# Reading a charged and greasy helix: an antibody Fv against a nucleotidyltransferase domain

Some protein surfaces are easy to describe and hard to grip. This one sets oily side chains among acids and bases, so a binder has to cover the greasy patches while giving each nearby charge a suitable partner. A side chain that pleases one neighbor can easily offend the next.

The target is a nucleotidyltransferase domain-containing protein from Desulfovibrionales, and the binder is an antibody Fv, a paired heavy and light variable domain. Every structure and every verdict here comes from a prediction model's view of the interface, not from a laboratory measurement.

Target sequence: MDTQEALALARDYVYRVKQILDYDSAYLFGSYAAGHQDQYSDVDIGIIVSETDENYLNLMKNLYRIRRELDVRIEPHLYIQGHDPLDFAEYVVKSGIRL

Starting binder, heavy then light chain: VH: EVQLVQSGAEVKKPGASVKVSCKASGYTSTYGFIYWVRQAPGQGLEWIGEIALHNLSTNFNEKFKSRATLTVDTSTSTAYLELSSLRSEDTAVYYCARGLYLRYWGQGTLVTVSS VL: DIQMTQSPSSLSASVGDRVTITCKASQNIYKKLAWFQQKPGKAPKGLIYSASSLRSGVPSRFSGSGSGTDFTLTISSLQPEDFATYYCQQSESTPYTFGQGTKVEIK

Predicted complex (target, then binder):
């Protein structure tokens, strides 16, 4: 799978996610975004949301359900602003490809 | 709680260099960035550049690229902006900032350049 | 570079007034816009991020809207502590430029 195919898959994934989660932004990051992918690489998708009262584990459960329905190579990452002690969302936003 | 504490005010002559420090406390960041912004007296905010904590790569406003250097000392959690070949128009308050959408700001460092 | 143009450059208002400040980007920045408040001698303080998301601890009388190139900060009922200068900033592409600022003064 090349970067263009990964982008198309990632955009389909986040479109489906948007139906159940009002995220601020989403990015393809990791090996596919950097052009260092191989046939075993995950499609890393970062989803950034504003601070929320929703249960993190319940949100992740839904993200993994949509992943299973679409393509198991997708690896979803949920970043809740205010709960990101390593500032990983900042890295994802700056290094990733906007979806 | 995140705090950014900057070094004290500086008075410099044209042609000199200045090095402003920004010490972070209250957290450890692996993937964050340190941003630098300045504000001349009575003027607006001007973005200078950034340094990534995970790999120390930098990005600059082209206006400053030839004269500005950004570094980080991880052992002291301190970032530095060095600006060389100072001119009178470099007189400004220099801020460091952190976080997505510049969530945290230092208190500012006044640099005055006069002959 | 993406230019950010604020309107107005200054305004005079009374306590209780509704205040609207606009910010226009020279190209699409999606929702990558933040609003800051700055009082004399102080560092800027973040109010709004992602165009419309209110930072924790910021009063609900502040709101942001817009996407693409046209953005608005609204103060629904101006308070004495809101007399300050307001800046927008884009973070779509470096350099992350600011608007020129809007000074809100007491009438």
């Amino acid at each position: 799978m090349d970067t263009q195919e990964a982008l198309a898959l990632a955009r389909d994934y986040v479109y489906r996610v948007k139906q159940i989660l009002d995220y601020d932004s989403a990015y393809l990051f990791g090996s596919y975004a950097a052009g260092h992918q191989d046939q075993y690489s995950d499609v890393d998708i970062g989803i950034i949301v504003s601070e929320t009262d929703e249960n993190y584990l319940n949100l992740m459960k839904n993200l993994y359900r949509i992943r299973r329905e679409l393509d198991v190579r997708i690896e979803p990452h949920l970043y809740i602003q205010g709960h990101d002690p390593l500032d990983f969302a900042e890295y994802v936003v700056k290094s990733g490809i906007r979806l | 709680e995140v705090q950014l504490v900057q070094s004290g005010a500086e008075v410099k002559k044209p042609g000199a260099s200045v090095k402003v420090s920004c010490k972070a406390s209250g957290y450890t960041s692996t993937y964050g960035f340190i941003y630098w912004v300045r504000q001349a007296p009575g003027q607006g905010l001007e973005w200078i550049g950034e340094i990534a904590l995970h790999n120390l790569s930098t990005n600059f406003n082209e206006k400053f690229k030839s004269r500005a250097t950004l570094t980080v000392d991880t052992s002291t959690s301190t970032a530095y902006l060095e600006l060389s070949s100072l001119r009178s128009e470099d007189t400004a308050v220099y801020y460091c900032a952190r976080g997505l959408y510049l969530r945290y700001w230092g208190q500012g460092t006044l640099v005055t350049v006069s002959s | 570079d993406i230019q950010m143009t604020q309107s107005p450059s200054s305004l005079s208002a009374s306590v209780g007034d509704r205040v609207t400040i606009t910010c226009k980007a020279s190209q699409n920045i999606y929702k990558k816009l933040a609003w800051f408040q700055q009082k004399p001698g102080k560092a800027p303080k973040g109010l709004i991020y992602s165009a419309s998301s209110l930072r924790s601890g910021v009063p609900s009388r502040f709101s942001g809207s817009g996407s693409g190139t046209d953005f608005t900060l609204t103060i629904s009922s101006l308070q004495p502590e809101d007399f300050a200068t307001y800046y927008c900033q884009q973070s779509e592409s470096t350099p992350y430029t600011f608007g020129q600022g809007t000074k809100v003064e007491i009438k």

Residues are counted sequentially along each chain. Binder residues carry the prefix H: or L:, and residues without a prefix belong to the target. The site centers on a helix that includes F88, E90, Y91, V93 and K94. Beside it lie the loop residues L86 and D87, a strand region with D24, S25 and Y27, and the basic R98. In the starting model, CDR-H1 lies along the loop and helix, H:E50 forms a salt bridge with K94, and the light chain reaches toward the strands and R98.

Each step below makes one or two substitutions in the best design so far and compares the result with it.

## CDR-H1 and the light chain's edge at R98

The first step pairs H:T28->F with L:Y30->W. H:T28 makes only slight contact with P85 and L86, while L:Y30 lies against R98. Together the substitutions are predicted to be neutral, and the starting design is kept. H:F28 has no steady contact with the target, but L:W30 still covers R98. One aromatic ring replacing another probably preserves much of that contact.

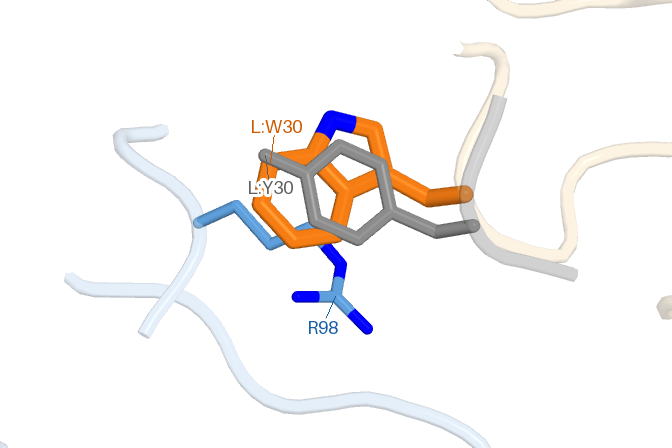
L:Y30->W beside R98, with the old side chain in gray, the new one in orange and the target in blue. Here and below, any dashes link polar atoms that lie close in one sampled model; some don't hold up in repeat predictions, and the text doesn't count them.

Next come H:Y35->F and L:Y30->F. H:Y35 hydrogen-bonds to E90 and also lies against it; L:Y30 again covers R98. This pair ranks far worse and is dropped. The model no longer places either residue with confidence, so there are no new contacts to compare. Phenylalanine lacks tyrosine's hydroxyl, so a lost hydrogen bond to E90 is a plausible contributor, but the pairing leaves the blame unassigned.

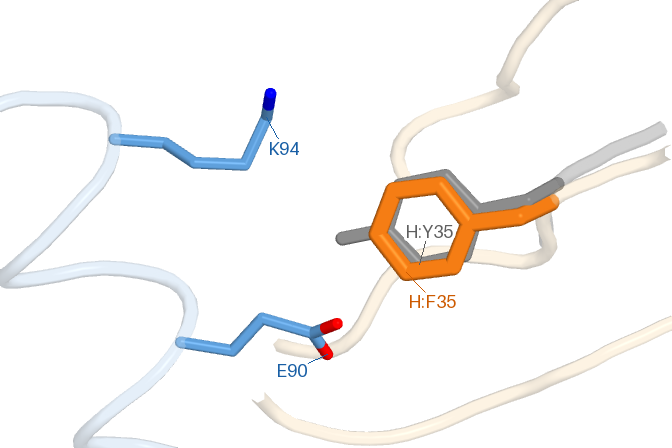
H:Y35->F near E90 and K94.

H:F33->L changes a residue in the middle of CDR-H1 whose ring rests on E90 and K94. Predicted binding is weaker, and H:F33 stays. The model offers no reliable position for the leucine. Leucine is still oily but has no flat aromatic ring, which may be what this spot misses.

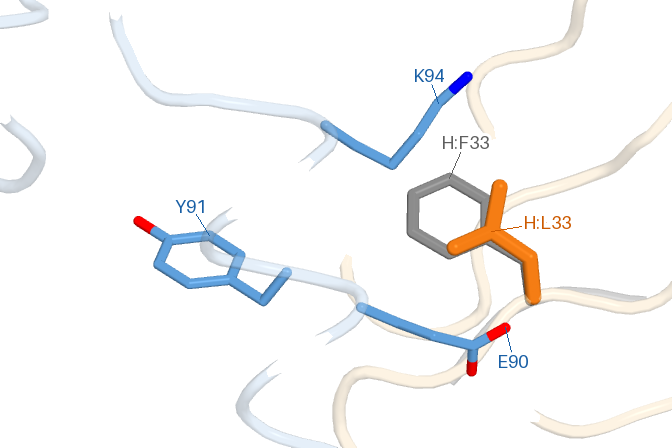
H:F33->L near E90, Y91 and K94.

H:T30->K sits closer to the loop, where threonine just grazes L86. The calculation sees no real difference, so the threonine remains. Lysine grazes L86 in the same way, and a side chain this lightly engaged probably has little influence on the interface.

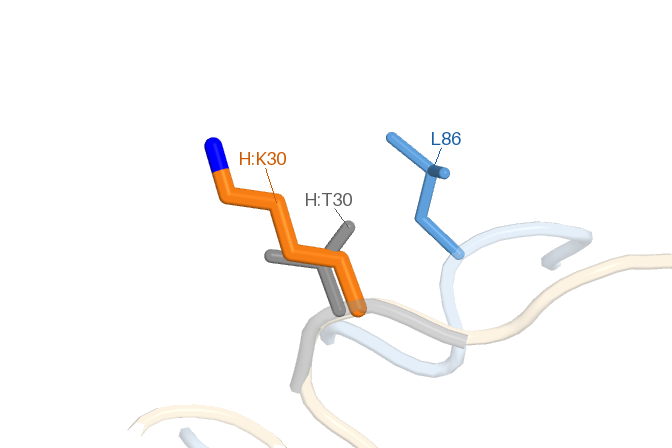
H:T30->K near L86.

With H:Y31->G, the residue in question shares a backbone-to-backbone hydrogen bond with L86, while its side chain covers F88 and Y91. The glycine version is strongly disfavored by the calculation and goes no further. Its contacts cannot be read with confidence. Glycine has no side chain to shield those two aromatic residues, which likely explains much of the loss.

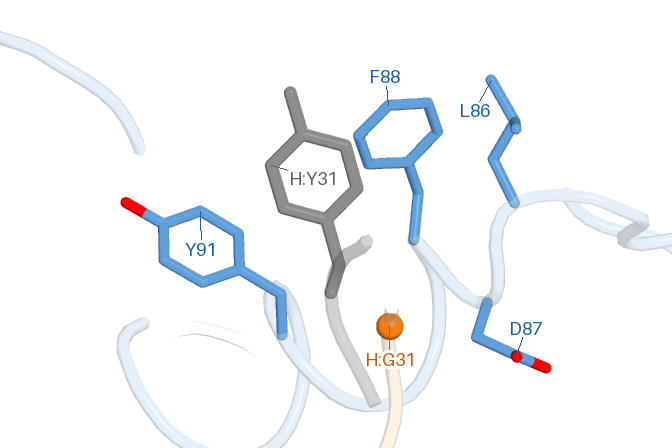
H:Y31->G near L86, D87, F88 and Y91.

H:G32->V adds a branched, oily side chain where glycine lightly touches L86, D87 and E90. It is predicted to be highly deleterious, and the glycine is retained. The model finds no dependable arrangement for the valine. The likely problem is bulk, since glycine's small size lets the loop sit close to the target here.

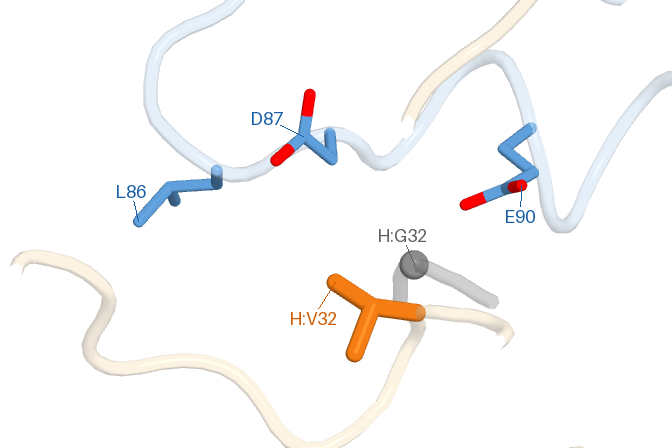
H:G32->V near L86, D87 and E90.

## CDR-L2 beside S50

L:S53->L moves to the light chain, where the serine hydrogen-bonds to S50. The two versions rank about the same, so the serine stays. The leucine gives up the hydrogen bond but lies against D24 and S50. A polar contact seems to have been exchanged for a broader nonpolar one, with little net effect.

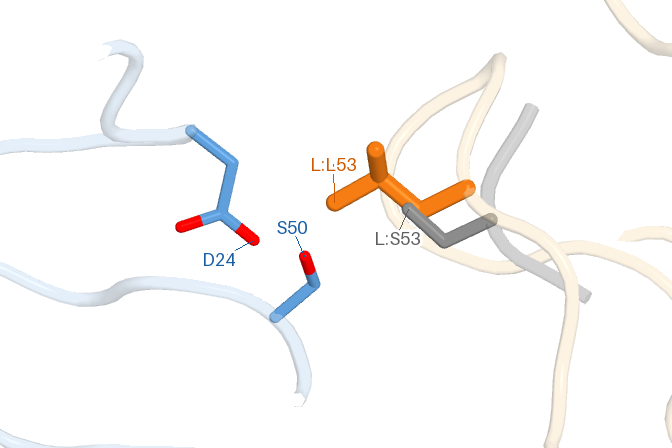
L:S53->L near D24 and S50.

## The center of CDR-H1, facing E90 and K94

H:T30->I and H:F33->N arrive together. As before, H:T30 grazes L86 and H:F33 covers E90 and K94. The pair ranks far worse and is not carried forward. Neither new residue has a trustworthy position. Asparagine is small and polar, a poor stand-in for a large ring, but the isoleucine's share cannot be separated out.

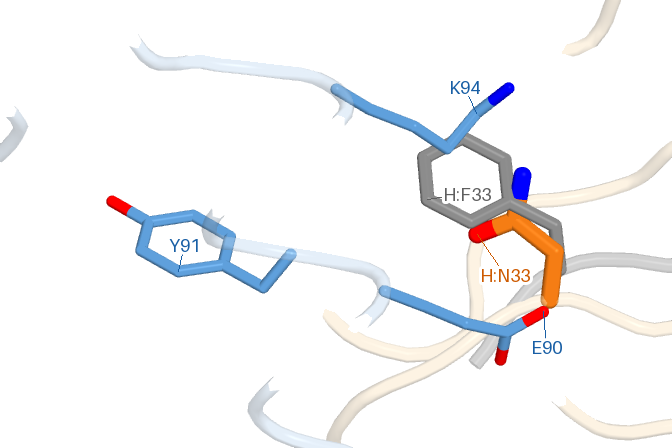
H:F33->N near E90, Y91 and K94.

H:G32->Q returns to the glycine that brushes L86, D87 and E90, this time with a long polar side chain. Predicted binding is much weaker, so the glycine holds its place. Again the model gives no firm view of the new contacts. Valine is oily and glutamine is polar, yet both fare badly, which points to size rather than polarity.

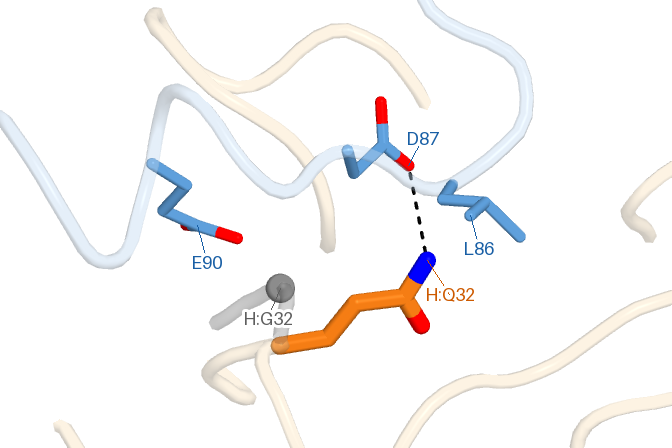
H:G32->Q near L86, D87 and E90.

H:F33->K puts a positive charge where the phenylalanine ring rests on E90 and K94. The calculation disfavors it strongly, and the phenylalanine remains. No confident contacts emerge for the lysine. It could attract E90, but it would also bring a like charge toward K94 and lose the aromatic surface.

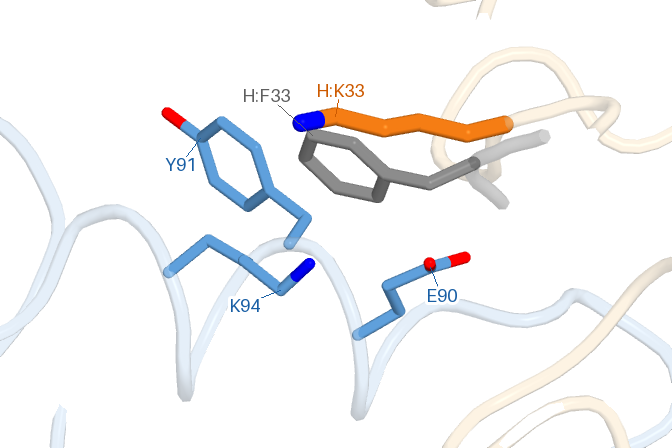
H:F33->K near E90, Y91 and K94.

The next step combines H:F33->Y with L:Y96->Q. H:F33 still covers E90 and K94, and L:Y96 hydrogen-bonds to K94. The pair is predicted to bind more tightly and becomes the best design so far. H:Y33 keeps the contacts with E90 and K94, while L:Q96 makes only a light touch on K94. Elsewhere, L:S50 gains a hydrogen bond to D24 and lies against it, and L:E92 forms a salt bridge with R98. That pairing of opposite charges may help, though the benefit cannot be credited to either substitution alone.

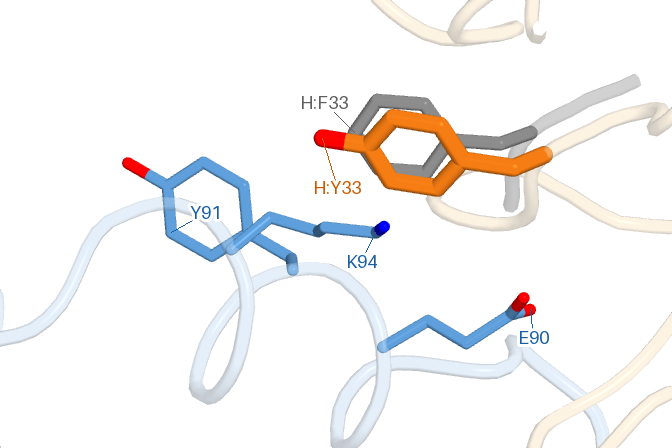
H:F33->Y near E90, Y91 and K94.

## CDR-H3 and the framework contact at Q81

H:L100->R changes a CDR-H3 residue that lies against E90. The arginine version ranks worse, so the leucine stays. H:R100 covers A89 and E90, but no salt bridge with E90 appears. Around it, H:R98 gains a salt bridge with D87 and H:S29 a hydrogen bond to the backbone of L86. In exchange, H:Y27 loses its hydrogen bond to D87, H:Y31 its backbone pairing with L86, and L:Y49 its contact with S50. The added charge may not repay that reshuffling.

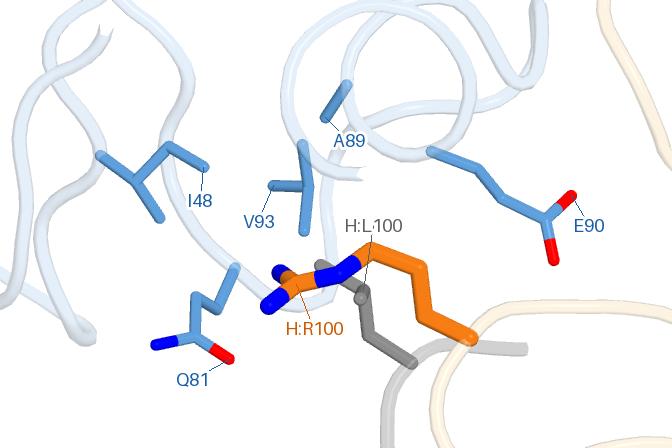
H:L100->R near I48, Q81, A89, E90 and V93.

H:S29->G and L:Y49->F are made together. H:S29 hydrogen-bonds to D87; L:Y49 lies against S50 and Q81 and hydrogen-bonds to the backbone of E51. The combination is predicted to be deleterious and is left out. H:G29 only brushes D87, and L:F49 keeps Q81 but loses S50 and the hydrogen bond to E51. H:R98 gains a salt bridge with D87, while the H:Y27 bond to D87, the H:Y31 backbone pairing with L86 and the L:S50 contact with D24 disappear. Both substitutions remove a hydroxyl, a likely cost, but their effects cannot be told apart.

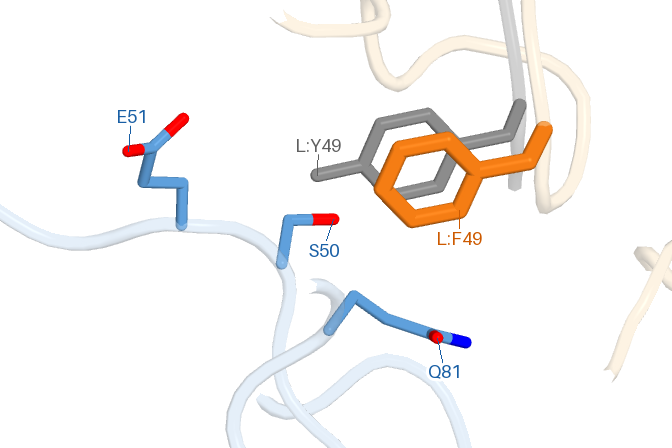
L:Y49->F near S50, E51 and Q81.

## The strand pocket, Y91 and R98

L:K32->R swaps one positive side chain for another. The lysine hydrogen-bonds to Y27, with the like charge of R98 close by. Here predicted binding is stronger, and the arginine is carried forward. L:R32 hydrogen-bonds to both S25 and Y27 and lies against V93, although R98 is still near. Arginine's larger, flatter charged group can make more contacts at once, which may outweigh the unchanged repulsion.

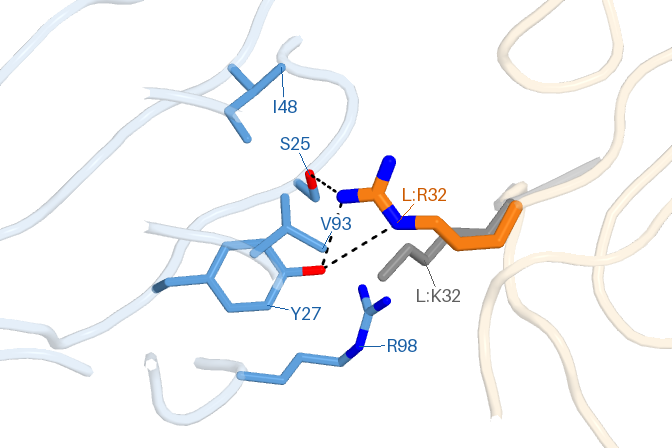
L:K32->R near S25, Y27, I48, V93 and R98.

H:H54->F lies in CDR-H2, where the histidine sits against Y91. The result is a near tie, and the histidine is kept. Phenylalanine covers Y91 too. Both side chains are aromatic, so the contact probably changes little in kind.

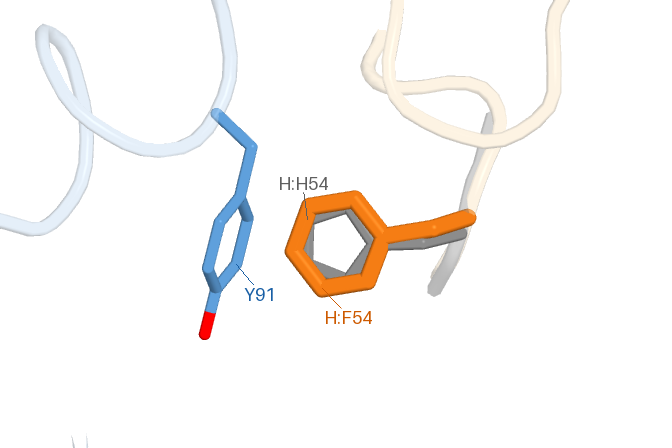
H:H54->F near Y91.

L:Y30->Q revisits the residue covering R98. This substitution ranks worse, so the tyrosine remains. L:Q30 does hydrogen-bond to R98, and the backbone of H:Y33 gains a hydrogen bond to E90. However, H:Y35 loses its contact with K94 and L:R32 its contact with V93. The new polar links may not make up for the aromatic surface given up at R98.

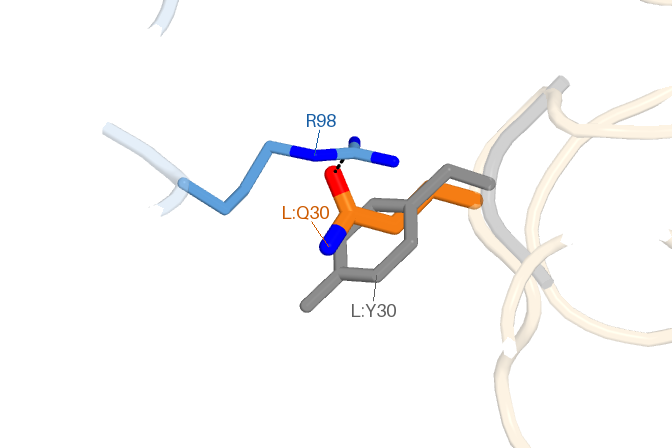
L:Y30->Q near R98.

## CDR-H1 once more: the exposed ring and its buried neighbor

H:Y33->E replaces the ring over E90 and K94 with an acid. It is predicted to be severely deleterious and is rejected. The model gives no confident contacts for the glutamate. An acid could suit K94, but it would face repulsion from E90 and lacks the ring.

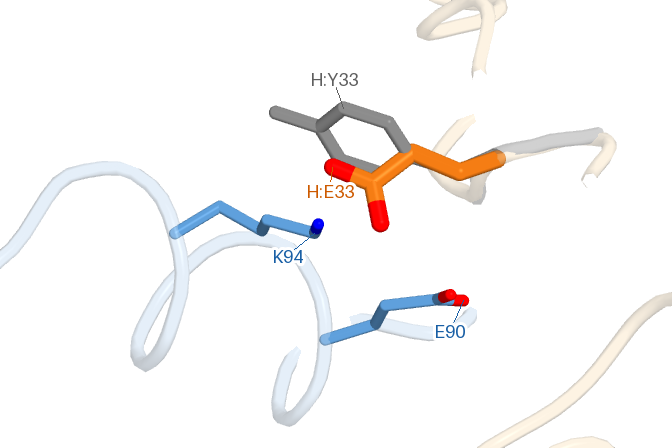
H:Y33->E near E90 and K94, with the variant laid onto the earlier design's pose.

H:I34->V trims a residue that has no steady contact with the target. The valine version is favored by the calculation and joins the best design so far. It makes no steady target contact either, so the contacts do not explain the gain. A subtle effect on how CDR-H1 is supported is possible, but nothing here shows it.

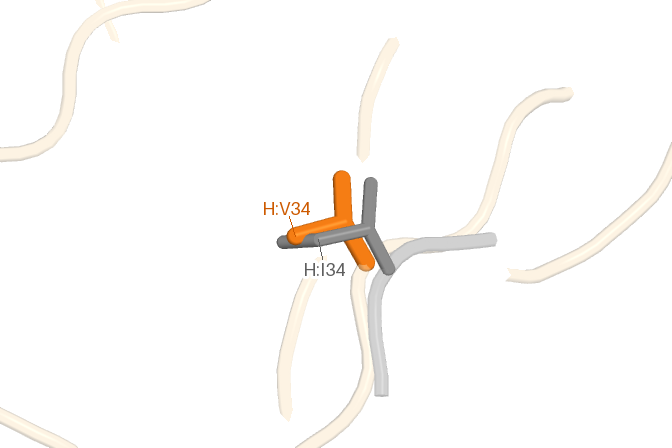
H:I34->V, with no target residue close enough to be drawn.

## What this target wants from a binder

That was the last step. The overall best design is the starting Fv with H:F33->Y, L:Y96->Q, L:K32->R and H:I34->V. It ranks far better than the start, and the model is moderately confident in its interface.

Final binder, heavy then light chain: VH: EVQLVQSGAEVKKPGASVKVSCKASGYTSTYGYVYWVRQAPGQGLEWIGEIALHNLSTNFNEKFKSRATLTVDTSTSTAYLELSSLRSEDTAVYYCARGLYLRYWGQGTLVTVSS VL: DIQMTQSPSSLSASVGDRVTITCKASQNIYKRLAWFQQKPGKAPKGLIYSASSLRSGVPSRFSGSGSGTDFTLTISSLQPEDFATYYCQQSESTPQTFGQGTKVEIK

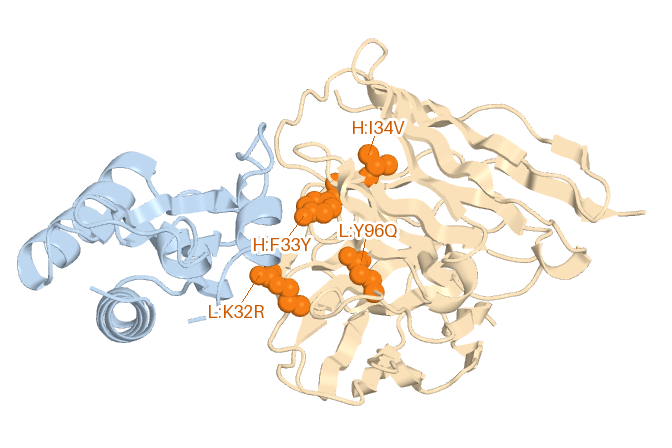
The whole final complex, with the target in pale blue, the binder in pale orange and the side chains that differ from the start as orange spheres.

The predictions favor a CDR-H1 that meets the helix with aromatic side chains. At H:33 they favor a large ring over E90 and K94: leucine, lysine and glutamate all rank worse, as does asparagine in a paired change. Tyrosine is present in the best design, though its gain came alongside L:Y96->Q. H:31 favors tyrosine over glycine, covering F88 and Y91. H:32 favors glycine, and added bulk is best avoided. Keeping the H:Y35 hydroxyl near E90 looks prudent, but its loss was tested only in a pair.

On the light chain, L:32 favors arginine over lysine beside S25, Y27 and V93. L:30 favors an aromatic residue over glutamine at R98; tryptophan appears tolerable, while phenylalanine remains unresolved. Keeping the hydroxyls of H:S29 and L:Y49 is a cautious choice, since they were removed only together.

Oily leucine is favored over arginine at H:100. H:30, H:54 and L:53 look more forgiving, at least toward lysine, phenylalanine and leucine respectively. The salt bridges from H:E50 to K94 and from L:E92 to R98 suit the target's charges, but neither residue was varied. The broad lesson is to cover this helix with rings, match its charges where partners already fit, and avoid bulk where the loop sits close.